User: How can a small helical protein grip a surface where a few greasy side chains lie among many negative charges? That is the problem at this site on ribonuclease Z from Flavicella, whose sequence here may be just one domain.

Target: MKYAKKETYTIVTPTETSFSAFFEALTKELETLKKDHLFIDFLNSFSVSIEELEGFSEISATHKEQGFSFVIVAEGIDIDALEDETLSIVPTLGEAEDTLEMDNIERDLLGL

Starting minibinder: SLERAFEHLRVLLAIAERGASRGHGRKFLQVLKSIREYARARAEEEGAEEVLRQADYVEAKFHYYVRRREQ

Structure prediction before any mutation:
């Protein structure tokens, strides 16, 4: 996987050829990434299914509990079929930035 | 502070003008609800009613831009 570090977030892009290989690599790097807002960008990689994206539920919840956003960027996902309503899945990087801004508002209102 | 709540509403208005996806549209309405609850808890403070009025305006704009995008 590769990183694109921006001013307020980091984009993580798969370089692996499969979801399982990427998921394993990301899991190993979580300690390094735990103080970053993360956009997981699948826009130009292998196709991902809802079932595969549901595999992020524990990672996403843990990352958010630490005070940092976790946003999945993927096209063609039927978000109404997601079982975990707390997962943030959006079709563009611009909408991921909007999600981060909204997460920041929520954190500010809670005093975090 | 209620001043920060006004700032948050300006941010949400800009997001609404960009056209919300269904993915972050749910979150948009949840954040508006949180801002309203924040203001209602501070109803005796100056500005609380104006925050609530501006939240209604922002929600109306959200629905307007979602409807326009669906054309």
């Amino acid at each position: 996987m590769k990183y694109a570090k921006k001013e307020t977030y980091t984009i993580v892009t798969p370089t692996e050829t499969s979801f399982s290989a990427f998921f394993e690599a990301l899991t190993k790097e979580l300690e390094t990434l735990k103080k970053d807002h993360l956009f997981i960008d699948f826009l130009n990689s292998f196709s991902v299914s809802i079932e595969e994206l549901e595999g992020f539920s524990e990672i996403s919840a843990t990352h958010k509990e630490q005070g940092f956003s976790f946003v999945i960027v993927a096209e063609g996902i039927d978000i109404d079929a997601l079982e975990d309503e707390t997962l943030s899945i959006v079709p563009t990087l611009g909408e991921a930035e909007d999600t981060l801004e909204m997460d920041n508002i929520e954190r500010d209102l809670l005093g975090l | 502070s209620l001043e920060r709540a006004f700032e948050h509403l300006r941010v949400l208005l800009a997001i609404a003008e960009r056209g919300a996806s269904r993915g972050h549209g749910r979150k948009f309405l949840q954040v508006l609800k949180s801002i309203r609850e924040y203001a209602r808890a501070r109803a005796e403070e100056e500005g609380a009613e104006e925050v609530l009025r501006q939240a209604d305006y922002v929600e109306a704009k959200f629905h307007y831009y979602v409807r326009r995008r669906e054309q």

Model: In general, it must cover the nonpolar patches while leaving each carboxylate with water or a polar partner. Every structure here is modelled, and every effect on binding is a computed judgment of that interface, not a measurement. The binder has 71 residues, so any higher residue number belongs to the target.

User: What does I15T/R18D do to the starting design?

Model: It is expected to be a much weaker binder. In helix 1, Ile15 rests against the target's Asp98 and Met102, while Arg18 forms salt bridges with Asp98 and Glu101. Thr15 reaches only Asp98, and Asp18 finds no lasting partner. Lost packing and charge repulsion may both contribute. The start remains the working design.

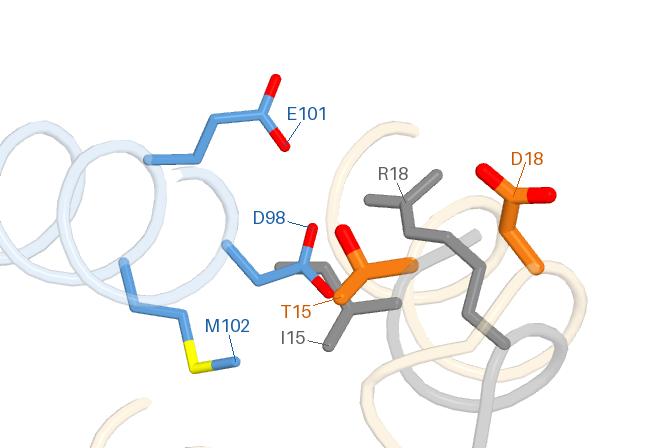
I15T/R18D near target Asp98, Glu101 and Met102, with old side chains in gray, new ones in orange and target residues in blue. Each close-up shows one of several predicted models, with close polar atoms joined by dashes; the text goes by what most predictions agree on, which may be fewer bonds.

User: How about R4Q/G19N?

Model: The prediction is essentially unchanged, so the pair is not kept. Gln4 in helix 1 gives up arginine's salt bridge to target Asp108. In the loop, where glycine had no steady contact, Asn19 meets Glu95 and hydrogen-bonds to Asp98. The effects may cancel, or both may be small.

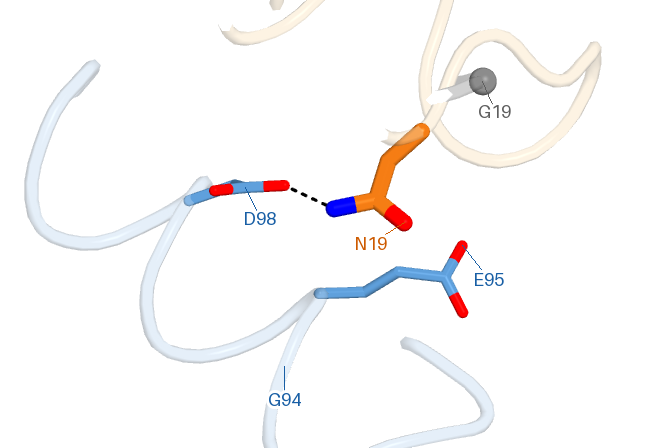
G19N beside target Gly94, Glu95 and Asp98.

User: What happens with S34P?

Model: It brings a large predicted loss. Ser34 in helix 2 hydrogen-bonds to target Glu106, whereas proline leans on Leu109 instead. Proline has neither a hydroxyl nor a backbone NH, so it probably strains the helix as well as removing that bond.

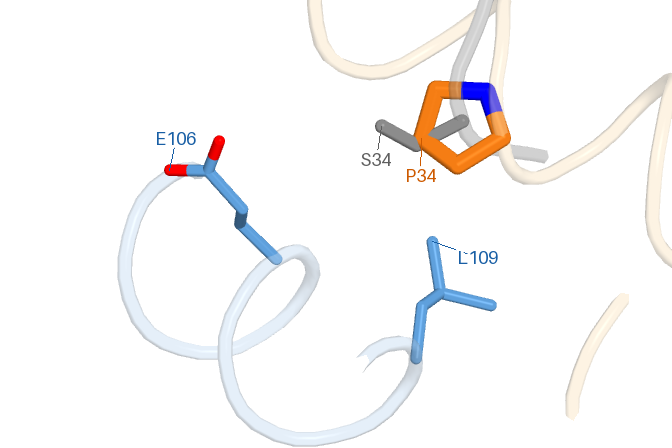
S34P with target Glu106 and Leu109.

User: And K27R?

Model: This mutation outperforms the start in silico and becomes the working design. Lys27 in helix 2 lies against target Met102 and pairs with Asp103. Arginine does both and adds a salt bridge to Glu106, although binder Val31 loses touch with that residue. The broad guanidinium group seems well suited to spanning two carboxylates a helical turn apart.

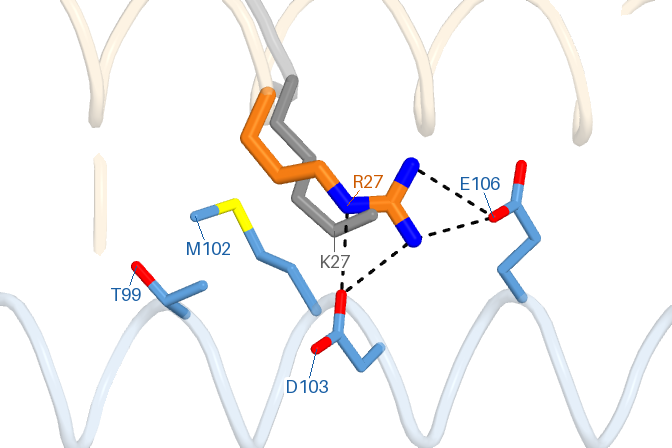
K27R among target Thr99, Met102, Asp103 and Glu106.

User: With Arg27 in place, what does L12A do?

Model: It underperforms the working design in silico. Leu12 in helix 1 covers target Met102 and Ile105, and alanine holds neither. Binder Ile15 also slips off Met102. Ile35 picks up Ile105, but apparently cannot make up for the thinner nonpolar packing.

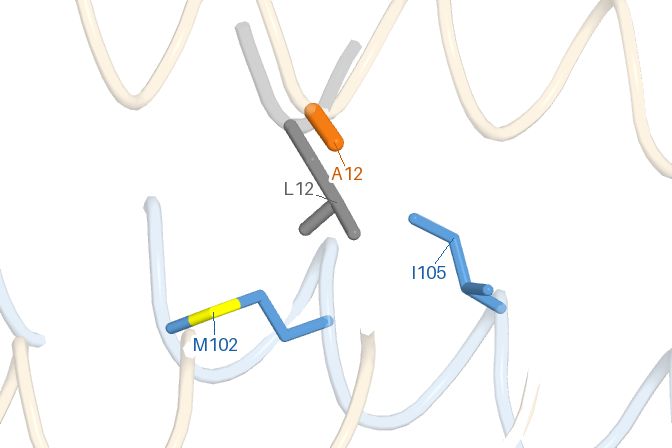
L12A opposite target Met102 and Ile105.

User: What about L12S/R22Q?

Model: That step gives a predicted loss. Small, polar Ser12 only grazes target Ile105. At the start of helix 2, the working design's Arg22 touches Ile79 and pairs with Asp80, and Gln22 does neither. Given the alanine result, losing Leu12 could be explanation enough, but the two mutations are not separated here.

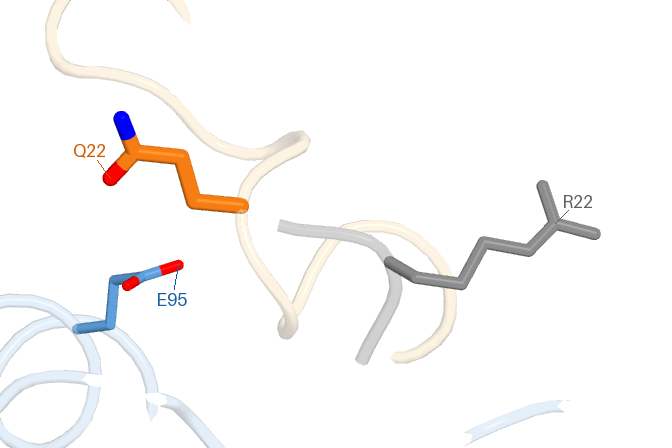
R22Q near target Glu95, with the old binder laid onto the new pose.

User: How does R27P fare?

Model: It is expected to be a weaker binder. The salt bridges to target Asp103 and Glu106 disappear, and proline scarcely reaches Met102. Nearby contacts shift too, with binder Arg22 and Gly23 taking over from Ser21 in backbone hydrogen bonding to Glu95. Lost charge pairing and a disturbed helix are both plausible causes.

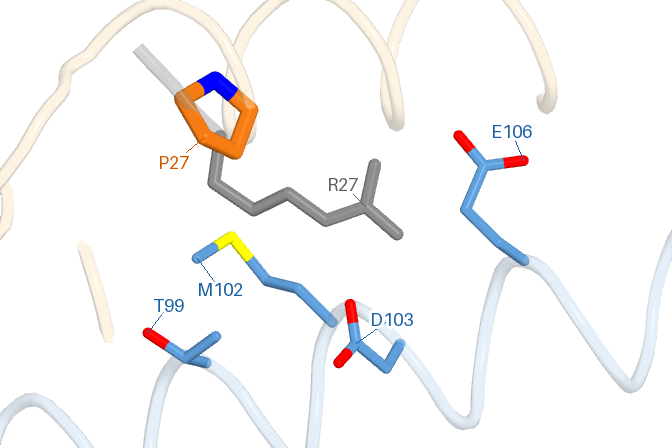
R27P with target Thr99, Met102, Asp103 and Glu106.

User: What comes of S34R/K61M?

Model: It ties with the working design in silico and is set aside. Arg34 replaces serine's hydrogen bond to target Glu106 with a salt bridge, while position 61 in helix 3 has no steady contact either way. Position 34 therefore seems to accept quite different polar partners for Glu106.

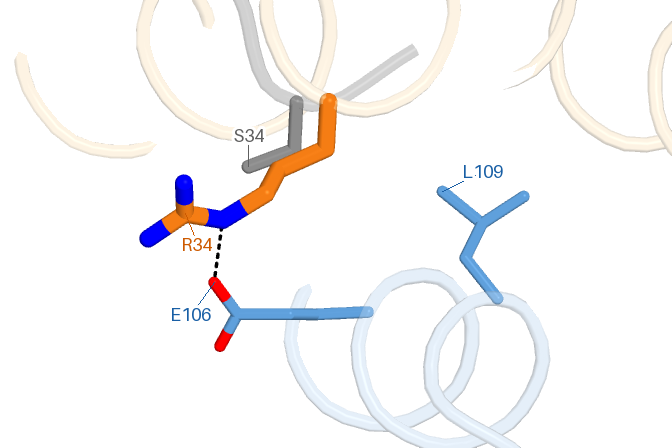
S34R beside target Glu106 and Leu109.

User: And R18Y on its own?

Model: The result is a predicted loss. In the working design, Arg18 forms a salt bridge with target Asp98, but tyrosine makes no stable contact. With no other contacts changing, this suggests that the positive charge is useful and that an aromatic ring cannot stand in for it.

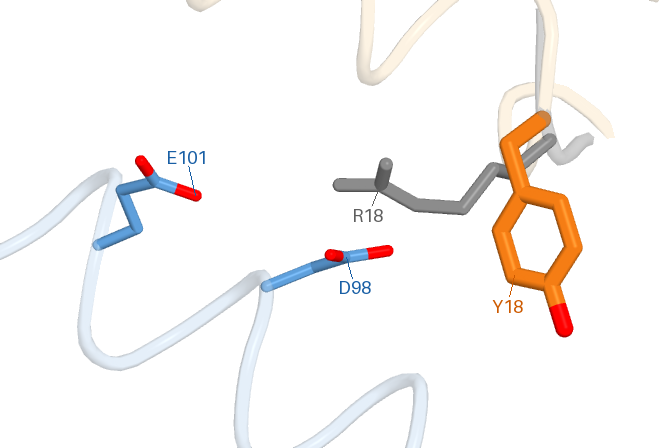
R18Y near target Asp98 and Glu101.

User: What does L12F/R18K give?

Model: It underperforms in silico. Phe12 still covers target Met102 and Ile105, and Lys18 still pairs with Asp98. Elsewhere, binder Val31 trades Ile105 for Glu106, and Arg69 gains a salt bridge to Glu95. These contacts do not readily explain the loss, and neither mutation can be singled out.

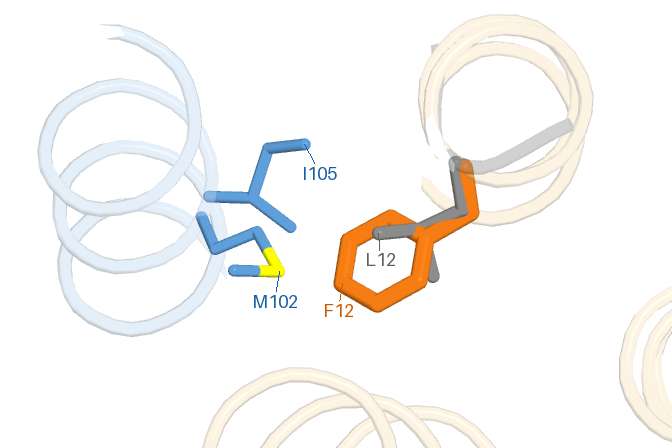
L12F opposite target Met102 and Ile105.

User: How about G23V/F28W, both in helix 2?

Model: Predicted binding stays about level, so neither is carried forward. Val23, like glycine, only brushes target Ile79. Trp28 sits against Met102 as phenylalanine did, and binder Ile35 gains contact with Ile105. There appears to be room for a larger ring, with no evident reward.

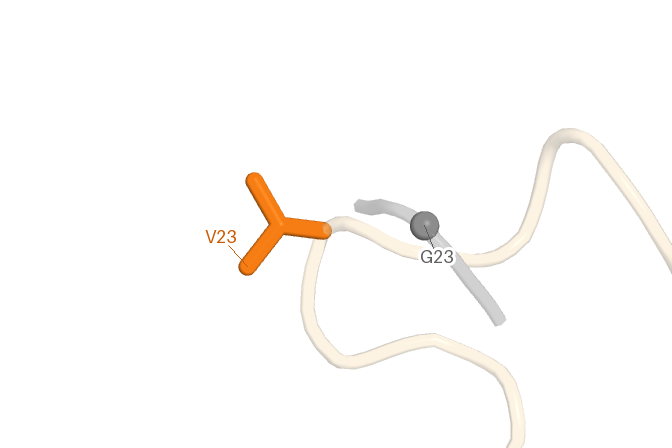
G23V with the old binder laid onto the new pose and no target residue close enough to draw.

User: What about V11Y/F28M?

Model: There is no clear predicted gain or loss, and the working design stands. Tyr11 in helix 1 keeps valine's contacts with target Glu101 and Ile105 and adds a hydrogen bond to Glu101, while binder Val31 loses Ile105. Met28 still meets Met102, which suggests that nonpolar bulk serves there with or without a ring.

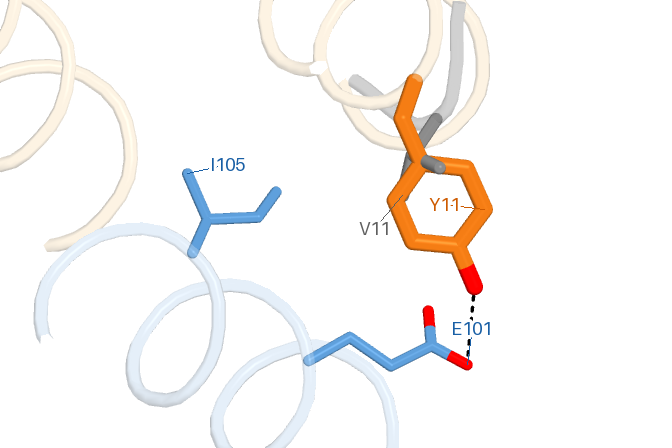
V11Y beside target Glu101 and Ile105.

User: What is the effect of I15Y/R18I?

Model: It underperforms by a wide margin in silico. Tyr15 stays against target Asp98 and Met102, but Ile18 loses the Asp98 salt bridge. Binder Val11 also leaves Glu101, and Ser21 loses both its Pro91 contact and its backbone hydrogen bond to Glu95. The bulky ring may displace helix 1 and the loop, compounding the missing charge.

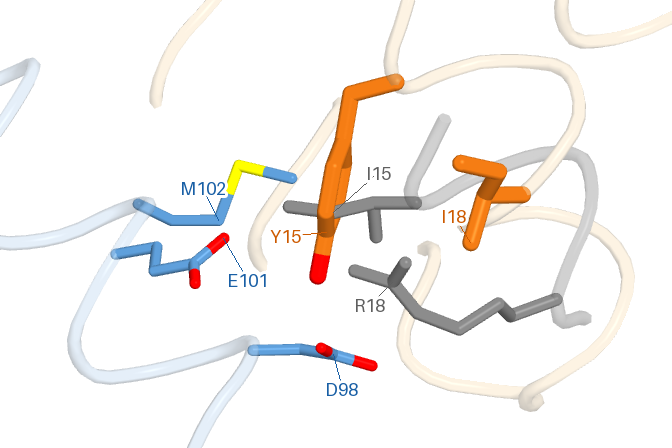
I15Y/R18I with target Asp98, Glu101 and Met102.

User: And L12I?

Model: This isomer is expected to be a weaker binder. Leucine sits snugly against target Met102 and Ile105, whereas isoleucine only skims them. The two are equally large and similarly greasy, so shape is the likely cause: isoleucine branches nearer the backbone and puts less bulk at its tip.

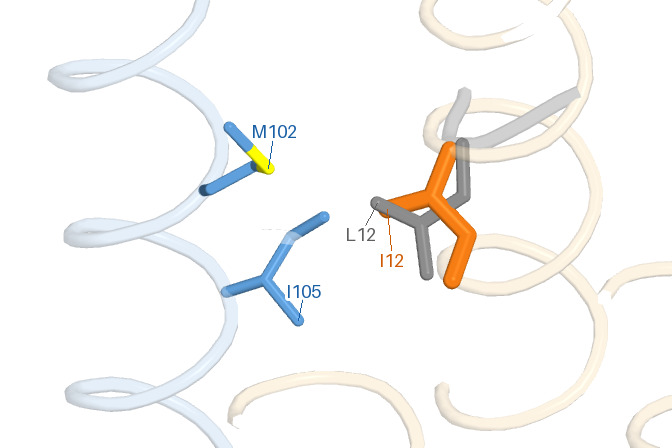
L12I opposite target Met102 and Ile105.

User: What happens with I15Q/R18N?

Model: It roughly matches the working design in silico and is not adopted. Asn18 gives up the salt bridge to target Asp98. Gln15, however, preserves the packing against Asp98 and Met102 while hydrogen-bonding to Glu101 and the Asp98 backbone. Those bonds may offset the missing arginine, so Arg18 looks helpful but replaceable.

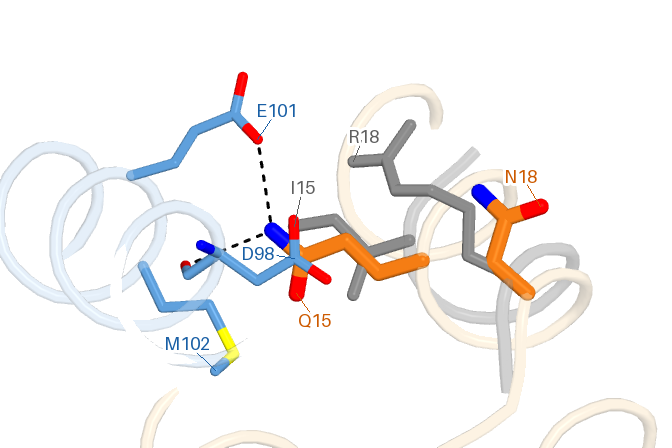
I15Q/R18N near target Asp98, Glu101 and Met102.

User: How does A20G/R22A do?

Model: It yields a predicted gain and becomes the working design. Gly20 in the loop grazes target Glu95, as alanine did. Ala22 keeps the Ile79 contact but drops the salt bridge to Asp80, so these contacts do not account for the gain. Glycine might ease the turn and alanine might steady helix 2, but neither can be credited alone.

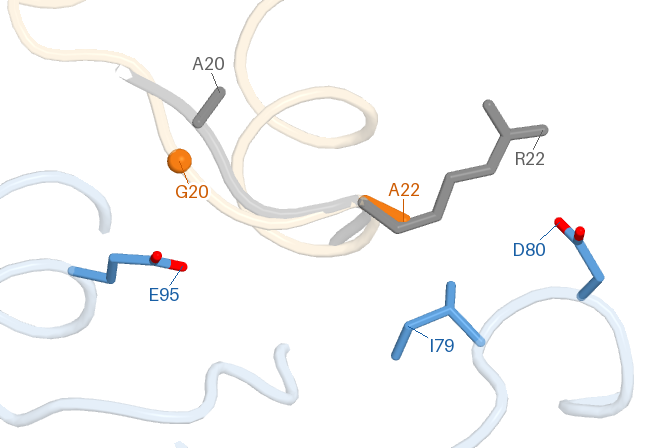
A20G/R22A with target Ile79, Asp80 and Glu95.

User: Which design comes out best overall?

Model: The one carrying A20G/R22A/K27R, which has a confidently modelled interface and is expected to be a much stronger binder than the start.

Final sequence: SLERAFEHLRVLLAIAERGGSAGHGRRFLQVLKSIREYARARAEEEGAEEVLRQADYVEAKFHYYVRRREQ

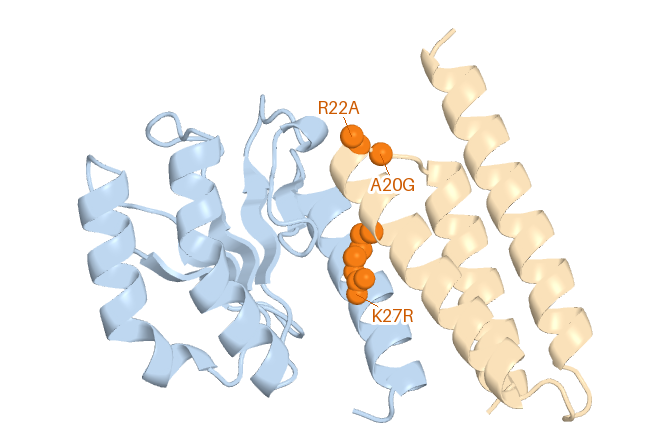
The whole final complex, with the target in pale blue, the binder in pale orange and side chains that differ from the start as orange spheres.

User: So what does this target want from a binder?

Model: The predictions favor nonpolar cover for the target's Met102, Ile105 and Leu109, supplied by binder His8, Val11, Leu12 and Ile15 in helix 1 and Phe28, Val31, Ile35 and Tyr38 in helix 2. Position 12 prefers leucine, even over isoleucine. In paired mutations, position 28 tolerates tryptophan or methionine, and position 11 tolerates tyrosine.

Around that strip, they favor positive charges and hydrogen-bond donors facing the target's acids. Binder Arg27 spans Asp103 and Glu106, Arg18 engages Asp98 and Glu101, Ser21 bonds to Glu95, and serine or arginine at 34 meets Glu106. Not every salt bridge seems necessary, since those of Arg4 and Arg22 can be lost in paired mutations without a predicted cost. Around the turn, the small Gly20 and Ala22 are favored together.

The predictions argue against proline at binder positions 27 and 34, shrinking or reshaping Leu12, and removing Arg18 without supplying other polar partners for target Asp98 and Glu101.